# An antibody Fv against a mycobacterial YopX domain protein

A phenylalanine on a helical stretch is the landmark of this site, with acidic side chains around it and an arginine nearby. The target is a YopX protein domain-containing protein from Mycobacteriaceae, and the binder is an antibody Fv. All structures and outcomes here are computed, so statements about binding describe predicted interface quality, untested by experiment.

Target sequence: MMADSHLSMFVSNAWRERLGWDTMTSEQQETLAAYGLAMFRQGSDAARSSVRCDDIDKVKYEGRLVILEDGSRWEVDSFDVSTVDMWNADDKIAIIDGVMYNLTDADHADVSEED

Starting Fv: VH: EVQLVESGGGLVQPGRSLRLSCAASGFIVGERTMHWVRQAPGKGLEWVSGIKSRSDKTGYADSVKGRFTISRDNAKNSLYLQMNSLRAEDTALYYCAKNTDDKSHKGSFMDVWGQGTMVTVSS VL: DIQMTQSPSSVSASVGDRVTITCRATQGIYKGLAWYQQKPGKAPKLLIYAISKLHSGVPSRFSGSGSGTDFTLTISSLQPEDFATYYCQQSYNAPVTFGGGTKVEIK

This is the structural model for those sequences.
């Protein structure tokens, strides 16, 4: 009996109680664990695909617009303009959920991509 | 329906303190940039302070910096302005205003205003 | 801080006239420009934001234009309900600043 497969590492004791794990057949357990892993992988892939990393090409209008090396244009929130005005070309950035993180300066600003 | 209702205005002596409140309905106050704007009798609009959406980042007009503090309480869905060391020049109708939620533009564009609460600073 | 200068300070016009109000910033403000209407005893109402974007519910006779430091609000055919004071506002950065206002009076 292989009750503690490597997939059991992803199902906590609290969740086992809520799911009625020990009342399931081995086939049901394997199916549910495989589904959970698939959903986790799908969520992780979506999260990774939503992170954009690049370098700053230029900062324009004294911190209101950031242009990245890939040519994309990012409007900076009015409360963040003075912060971004201090940023430099070649600073390394990551964009996560509308927030541009300056990895060089350990700083951040709210942004929206322009067309 | 989005509404903003200010309260807490009144007559106060110079050097004293006053706290204004702005009760919001129809939206979550923490999810929008919020502003205080004042208007002295017979005069134009003057921005006083703002607090950024989903953040503790704040801004103040130079005339109030160090004396006024903007804050919000998400549990009460309310915005506040603590006004210390009041001066006669602070006499005005104080408006609470909500920023637009148009995500395609980053700016302080105030689409919903309250009707204001009057603050009079005189001896 | 960015100063906003409106002109004229007041204008008298007849119903049906084209009215133009200008606003000048002391530096470039990109797309950070809004226009507000305020009637006596009332809170301001947003008319136009991001230079030319008409706010929901605002009549199409209102339009905004401009770039850099020079901006214009136009009322293409003045109506009796347009008697009000109009303010420009820079939303480029904080602290936010307003113009001094333009009072539009109907003859």
């Amino acid at each position: 009996m292989m009750a503690d497969s490597h997939l059991s590492m992803f199902v906590s004791n609290a969740w086992r109680e809520r799911l009625g794990w020990d009342t399931m057949t081995s086939e049901q357990q394997e199916t549910l664990a495989a589904y959970g892993l698939a959903m986790f992988r799908q969520g992780s892939d979506a999260a990774r695909s939503s992170v954009r990393c690049d370098d700053i090409d230029k900062v324009k209008y004294e911190g209101r617009l950031v242009i990245l090396e890939d040519g994309s244009r990012w409007e900076v929130d009015s409360f963040d303009v003075s912060t971004v005005d201090m940023w430099n070309a070649d600073d390394k950035i990551a964009i996560i959920d509308g927030v541009m993180y300056n990895l060089t300066d350990a700083d951040h600003a709210d942004v929206s991509e322009e067309d | 329906e989005v509404q903003l209702v200010e309260s807490g205005g009144g007559l106060v002596q110079p050097g004293r303190s006053l706290r204004l409140s702005c009760a919001a309905s129809g939206f979550i106050v923490g999810e929008r940039t919020m502003h205080w704007v004042r208007q002295a009798p017979g005069k134009g609009l003057e921005w006083v302070s703002g607090i950024k959406s989903r953040s503790d980042k704040t801004g103040y007009a130079d005339s109030v910096k160090g004396r006024f503090t903007i804050s919000r309480d998400n549990a009460k869905n309310s915005l506040y302005l603590q006004m210390n060391s009041l001066r006669a020049e602070d006499t005005a109708l104080y408006y609470c205003a909500k920023n637009t939620d148009d995500k395609s533009h980053k700016g302080s564009f105030m689409d919903v205003w309250g009707q204001g609460t009057m603050v009079t600073v005189s001896s | 801080d960015i100063q906003m200068t409106q002109s004229p300070s007041s204008v008298s016009a007849s119903v049906g006239d084209r009215v133009t109000i200008t606003c000048r910033a002391t530096q470039g403000i990109y797309k950070g420009l809004a226009w507000y209407q305020q009637k006596p005893g009332k809170a301001p109402k947003l008319l136009i934001y991001a230079i030319s974007k008409l706010h929901s519910g605002v009549p199409s006779r209102f339009s905004g234009s401009g770039s850099g430091t020079d901006f214009t609000l136009t009322i293409s055919s003045l109506q009796p309900e347009d008697f009000a004071t109009y303010y420009c506002q820079q939303s480029y950065n904080a602290p936010v600043t307003f113009g001094g206002g333009t009072k539009v009076e109907i003859k």

Numbering is sequential along each chain. Antibody residues are marked heavy or light, and all others belong to the target.

At the start, heavy Thr33, His35 and Lys52 gather around target Phe79, while heavy Lys106 lies along target residues 75 to 77. Light Tyr30 and Tyr92 cover target Tyr61 and Arg64. Each step mutates the parent sequence, meaning the best design so far.

## The light chain around Arg64 and Glu114

The first step, heavy Ile51 to Met with light Tyr30 to Phe, leaves predicted binding about the same. Heavy 51 only grazes Phe79 either way. Light Phe30 keeps the ring against Tyr61, Arg64 and Glu75 and adds Leu65, but loses Glu114, hydrogen bond included. The hydroxyl therefore looks dispensable, though neither mutation is kept.

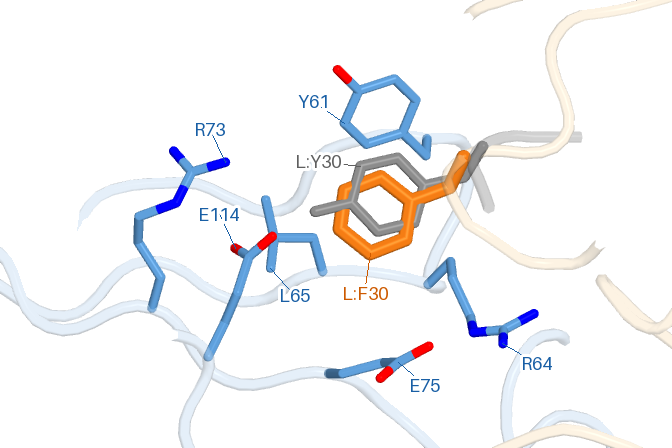
Light Tyr30 to Phe, with the old side chain gray, the new one orange, and target residues including Tyr61, Arg64 and Glu114 blue. Throughout, dashed lines are the polar contacts of just the one model drawn; a bond that most other predictions lack is treated as absent in the text.

With heavy His35 to Tyr and light Tyr92 to Leu, predicted binding is stronger, and both enter the parent sequence. Heavy Tyr35 rests against Phe79 as the histidine did. Light Leu92 gives up Val81 and a hydrogen bond to the Tyr61 backbone, but keeps its own backbone bond to Arg64. The larger ring at heavy 35 may suit Phe79 better, although the two effects cannot be separated.

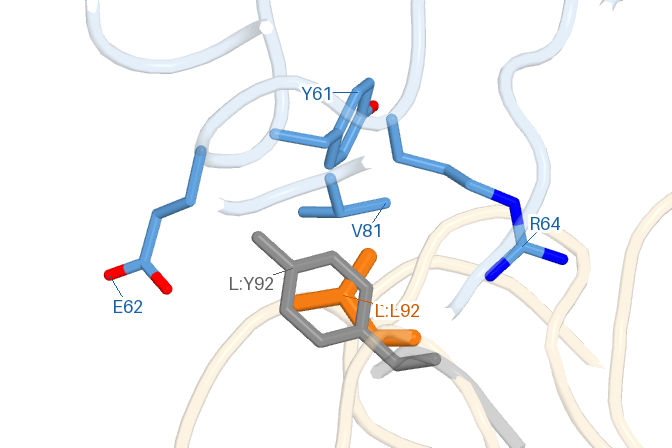
Light Tyr92 to Leu, beside target Tyr61, Glu62, Arg64 and Val81.

Heavy Asp101 to Lys with light Lys31 to Arg has a negative predicted effect and is dropped. Light Arg31 retains the salt bridge to Glu114, while packing is lost between light Tyr30 and Glu114 and between light Asn93 and Val81. Heavy 101 makes no lasting target contact in either form, so any cost of its charge reversal is presumably indirect.

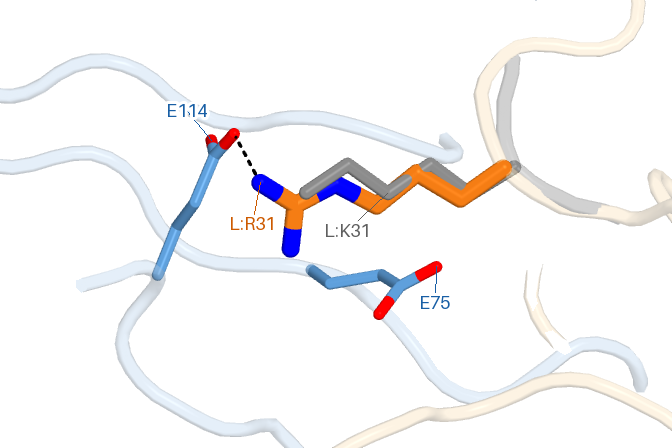
Light Lys31 to Arg, with target Glu75 and Glu114.

The variant carrying heavy Gly50 to Ala and light Tyr30 to Asp is predicted to bind far worse and is discarded. It cannot be placed reliably on the target, so there are no new contacts to read. Aspartate removes a well-packed ring and brings negative charge toward Glu75 and Glu114, a plausible cause, but the added methyl near Phe79 could also contribute.

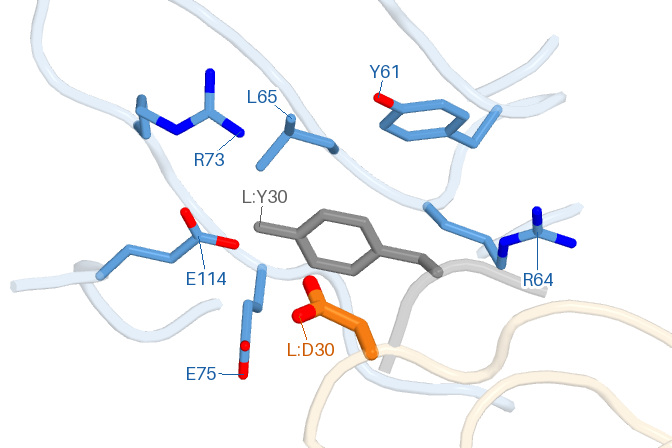
Light Tyr30 to Asp, with target Tyr61, Arg64, Glu75 and Glu114 among the residues drawn.

## Phe79 and the neighboring strands

Changing heavy Lys57 to Ile and light Ala94 to Pro strengthens predicted binding, and both mutations carry forward. Heavy Ile57 stays against Phe79 but gives up the lysine's salt bridge to Asp80 and hydrogen bond to the Phe79 backbone. Light Pro94 now reaches Phe79 too, and heavy Lys106 trades a backbone bond with Arg64 for one with Ser78. Nonpolar enclosure of the ring seems to outweigh the lost polar contacts.

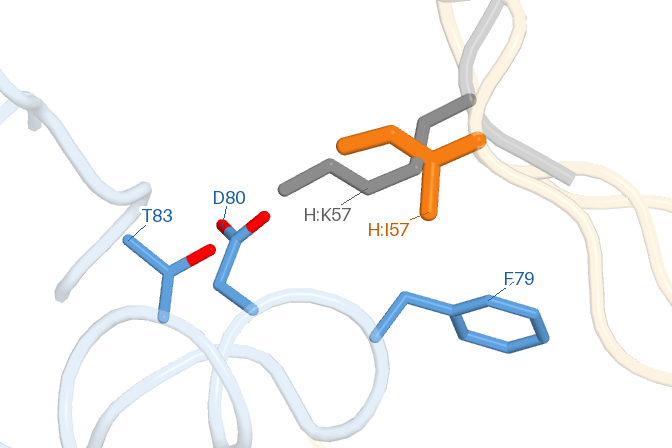
Heavy Lys57 to Ile, near target Phe79, Asp80 and Thr83.

Heavy Tyr35 back to His, together with heavy Lys106 to Arg, has a neutral predicted effect, so the parent sequence stands. Heavy His35 still meets Phe79. Heavy Arg106 follows the same stretch as the lysine, adding Asp110 and a hydrogen bond to the Val111 backbone while losing packing against Val111 and Ser112. Both mutations may be neutral, or they may cancel.

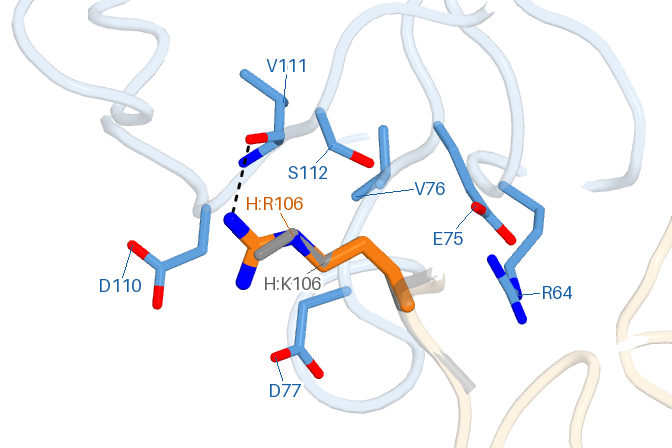
Heavy Lys106 to Arg, among target Glu75, Val76, Asp77, Asp110 and Val111.

Predicted binding is weaker with heavy Ser104 to Lys and heavy Ser108 to Asn, and neither is retained. Heavy Lys104 gains a salt bridge to Asp115, and heavy Asn108 bonds to Ser78 and presses against Phe79. Heavy Tyr35, however, loses Phe79, which suggests that the new contacts displace a more useful one.

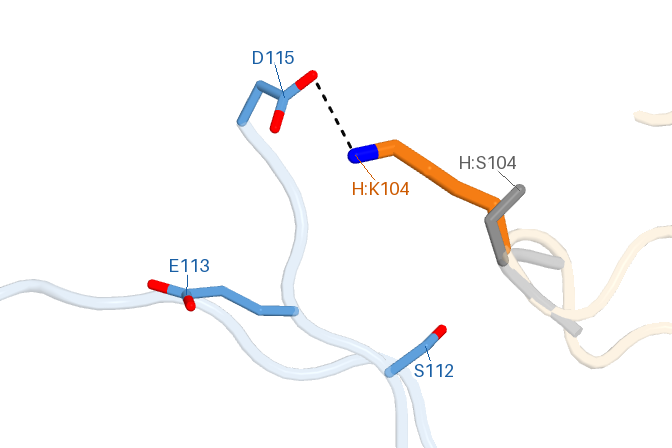
Heavy Ser104 to Lys, with target Ser112, Glu113 and Asp115.

Heavy Lys52 to Arg plus light Asn93 to Trp is also predicted to bind worse and is set aside. Heavy Arg52 keeps the bridges to Asp80 and Asp110 but leaves Asp77. Light Trp93 replaces a hydrogen bond to Glu62 with packing, and light Gln27 loses its bond to that glutamate. The extra bulk may fit poorly at either position.

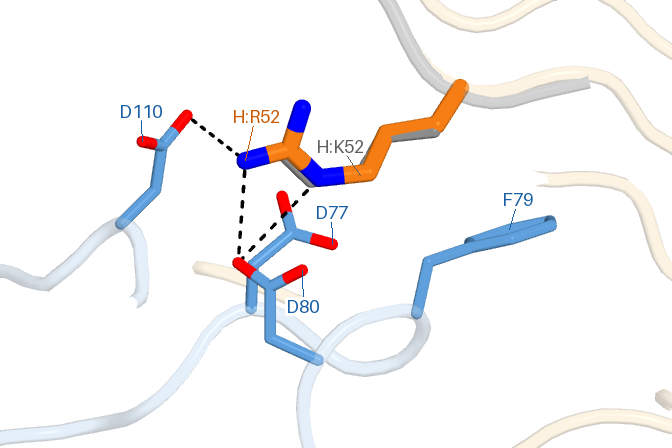
Heavy Lys52 to Arg, with target Asp77, Phe79, Asp80 and Asp110.

Mutating heavy Ser104 to Glu and light Asn93 to Leu makes little difference to predicted binding, and the parent sequence is unchanged. Heavy 104 holds Ser112 through its backbone, which glutamate does equally well. Light Leu93 keeps Val81 but cannot hydrogen bond to Glu62, so losing that bond alone probably does not explain the previous step.

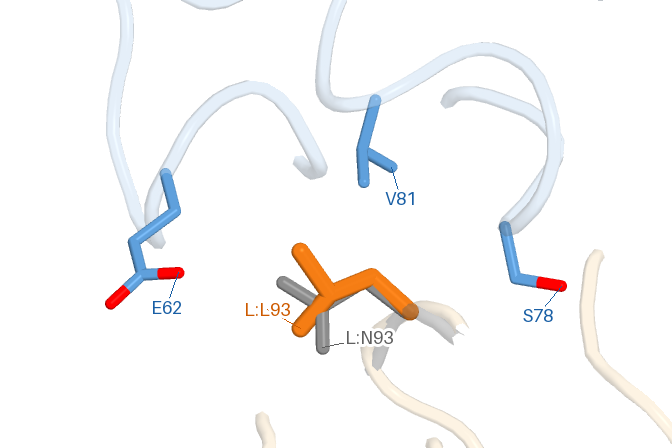
Light Asn93 to Leu, near target Glu62, Ser78 and Val81.

## The CDR3 loops along Arg64 and Asp77

For heavy Tyr35 to Asn with light Ser91 to Arg, the predicted effect is strongly negative, and the pair is rejected. No dependable model of the complex emerges. Asparagine takes an aromatic partner from Phe79, and arginine puts bulk and positive charge where the light chain backbone bonds to Arg64. Either could be responsible.

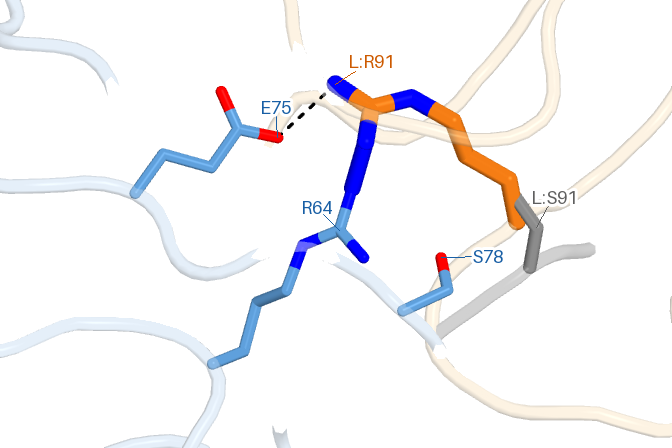
Light Ser91 to Arg, with target Arg64, Glu75 and Ser78.

Heavy Lys106 to Arg, now paired with light Pro95 to Val, is predicted to bind better, and both join the parent sequence. Heavy Arg106 again reaches Asp110 and the Val111 backbone, and this time also forms a salt bridge with Asp77. Light 95 has no persistent target contact, but its neighbor, light Pro94, gains Ser78, while light Asn93 releases Glu62 and Val81. The contrast with the earlier heavy Arg106 variant could reflect keeping heavy Tyr35, a loop adjustment from light Val95, or both.

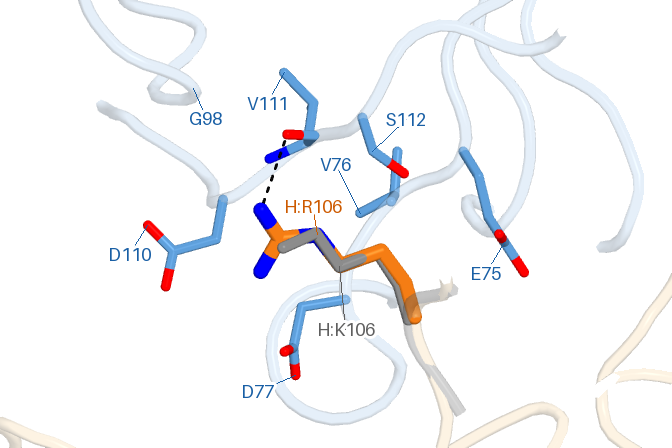
Heavy Lys106 to Arg, with target Glu75, Asp77, Gly98, Asp110 and Val111.

Heavy Thr58 to Gly and light Leu92 to Gly make predicted binding much weaker and are not kept. Light Gly92 loses both the packing and the backbone bond to Arg64. Heavy 58 hardly touches Phe79 before or after, yet heavy Tyr35 and Ile57 both come away from it. The glycines may loosen the loops that position these contacts.

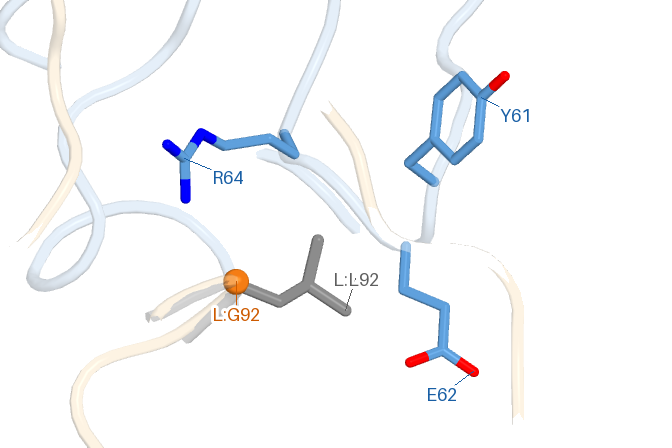
Light Leu92 to Gly, beside target Tyr61, Glu62 and Arg64.

## The heavy chain periphery and the rim around Phe79

After heavy Arg54 to Asn and heavy Thr100 to Ile, predicted binding is essentially level, and the parent sequence stays. Neither position engages the target steadily in either form, which fits the result.

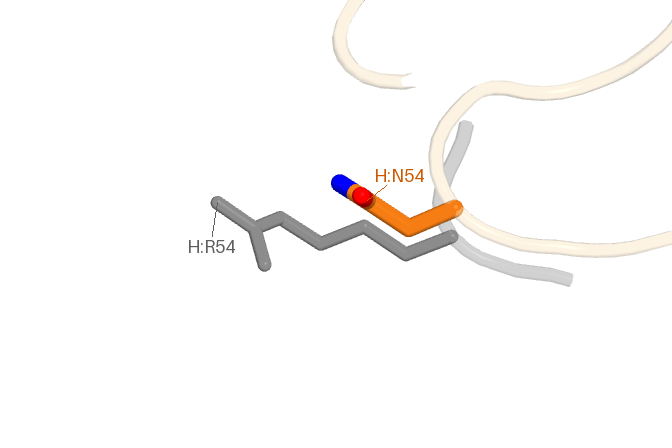
Heavy Arg54 to Asn, with no target residue close enough to draw.

Heavy Tyr35 to Trp with heavy Gly59 to Arg gives weaker predicted binding, so neither is adopted. Both new side chains contact Phe79, but Asp77 loses its packing with heavy Lys52 and its salt bridge with heavy Arg106. Crowding around the ring may shift the neighboring contacts.

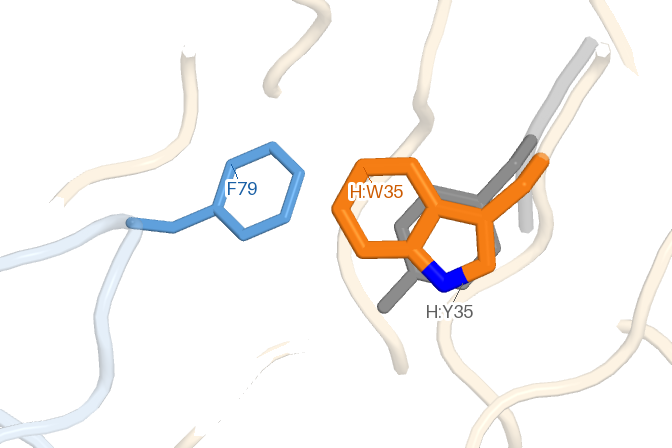
Heavy Tyr35 to Trp, with target Phe79.

## The interface as a whole

The best design carries heavy Tyr35, Ile57 and Arg106 with light Leu92, Pro94 and Val95. It is predicted to bind far better than the starting Fv, with moderate confidence in the modelled interface.

Final Fv: VH: EVQLVESGGGLVQPGRSLRLSCAASGFIVGERTMYWVRQAPGKGLEWVSGIKSRSDITGYADSVKGRFTISRDNAKNSLYLQMNSLRAEDTALYYCAKNTDDKSHRGSFMDVWGQGTMVTVSS VL: DIQMTQSPSSVSASVGDRVTITCRATQGIYKGLAWYQQKPGKAPKLLIYAISKLHSGVPSRFSGSGSGTDFTLTISSLQPEDFATYYCQQSLNPVVTFGGGTKVEIK

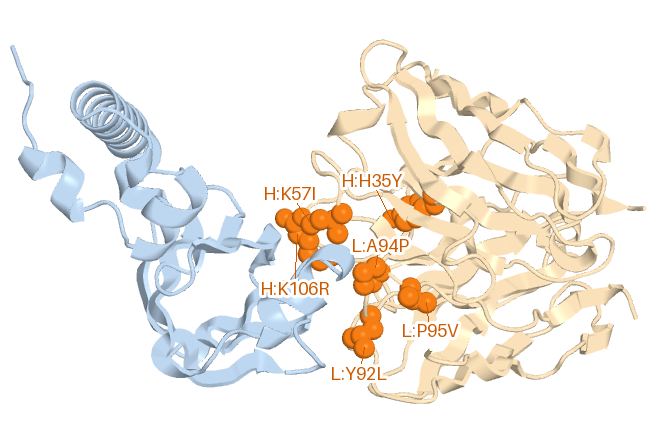
The final complex, with the target pale blue, the binder pale orange, and side chains that differ from the start as orange spheres.

Because the mutations come in pairs, preferences at single positions remain inferences. The predictions favor a snug, largely nonpolar enclosure for Phe79, built from heavy Thr33, Tyr35 and Ile57 and light Pro94. Beside it they favor long cationic side chains, heavy Lys52 and Arg106, facing target Asp77, Asp80 and Asp110. Around Arg64 they favor an aromatic ring at light 30, a small residue at light 91 and leucine at light 92, with the backbone bonds to that arginine intact.

They disfavor an acid near Glu75 and Glu114, a bulky cation beside Arg64, glycines at heavy 58 and light 92 together, and larger side chains that gain contacts at the expense of existing ones to Phe79 or Asp77.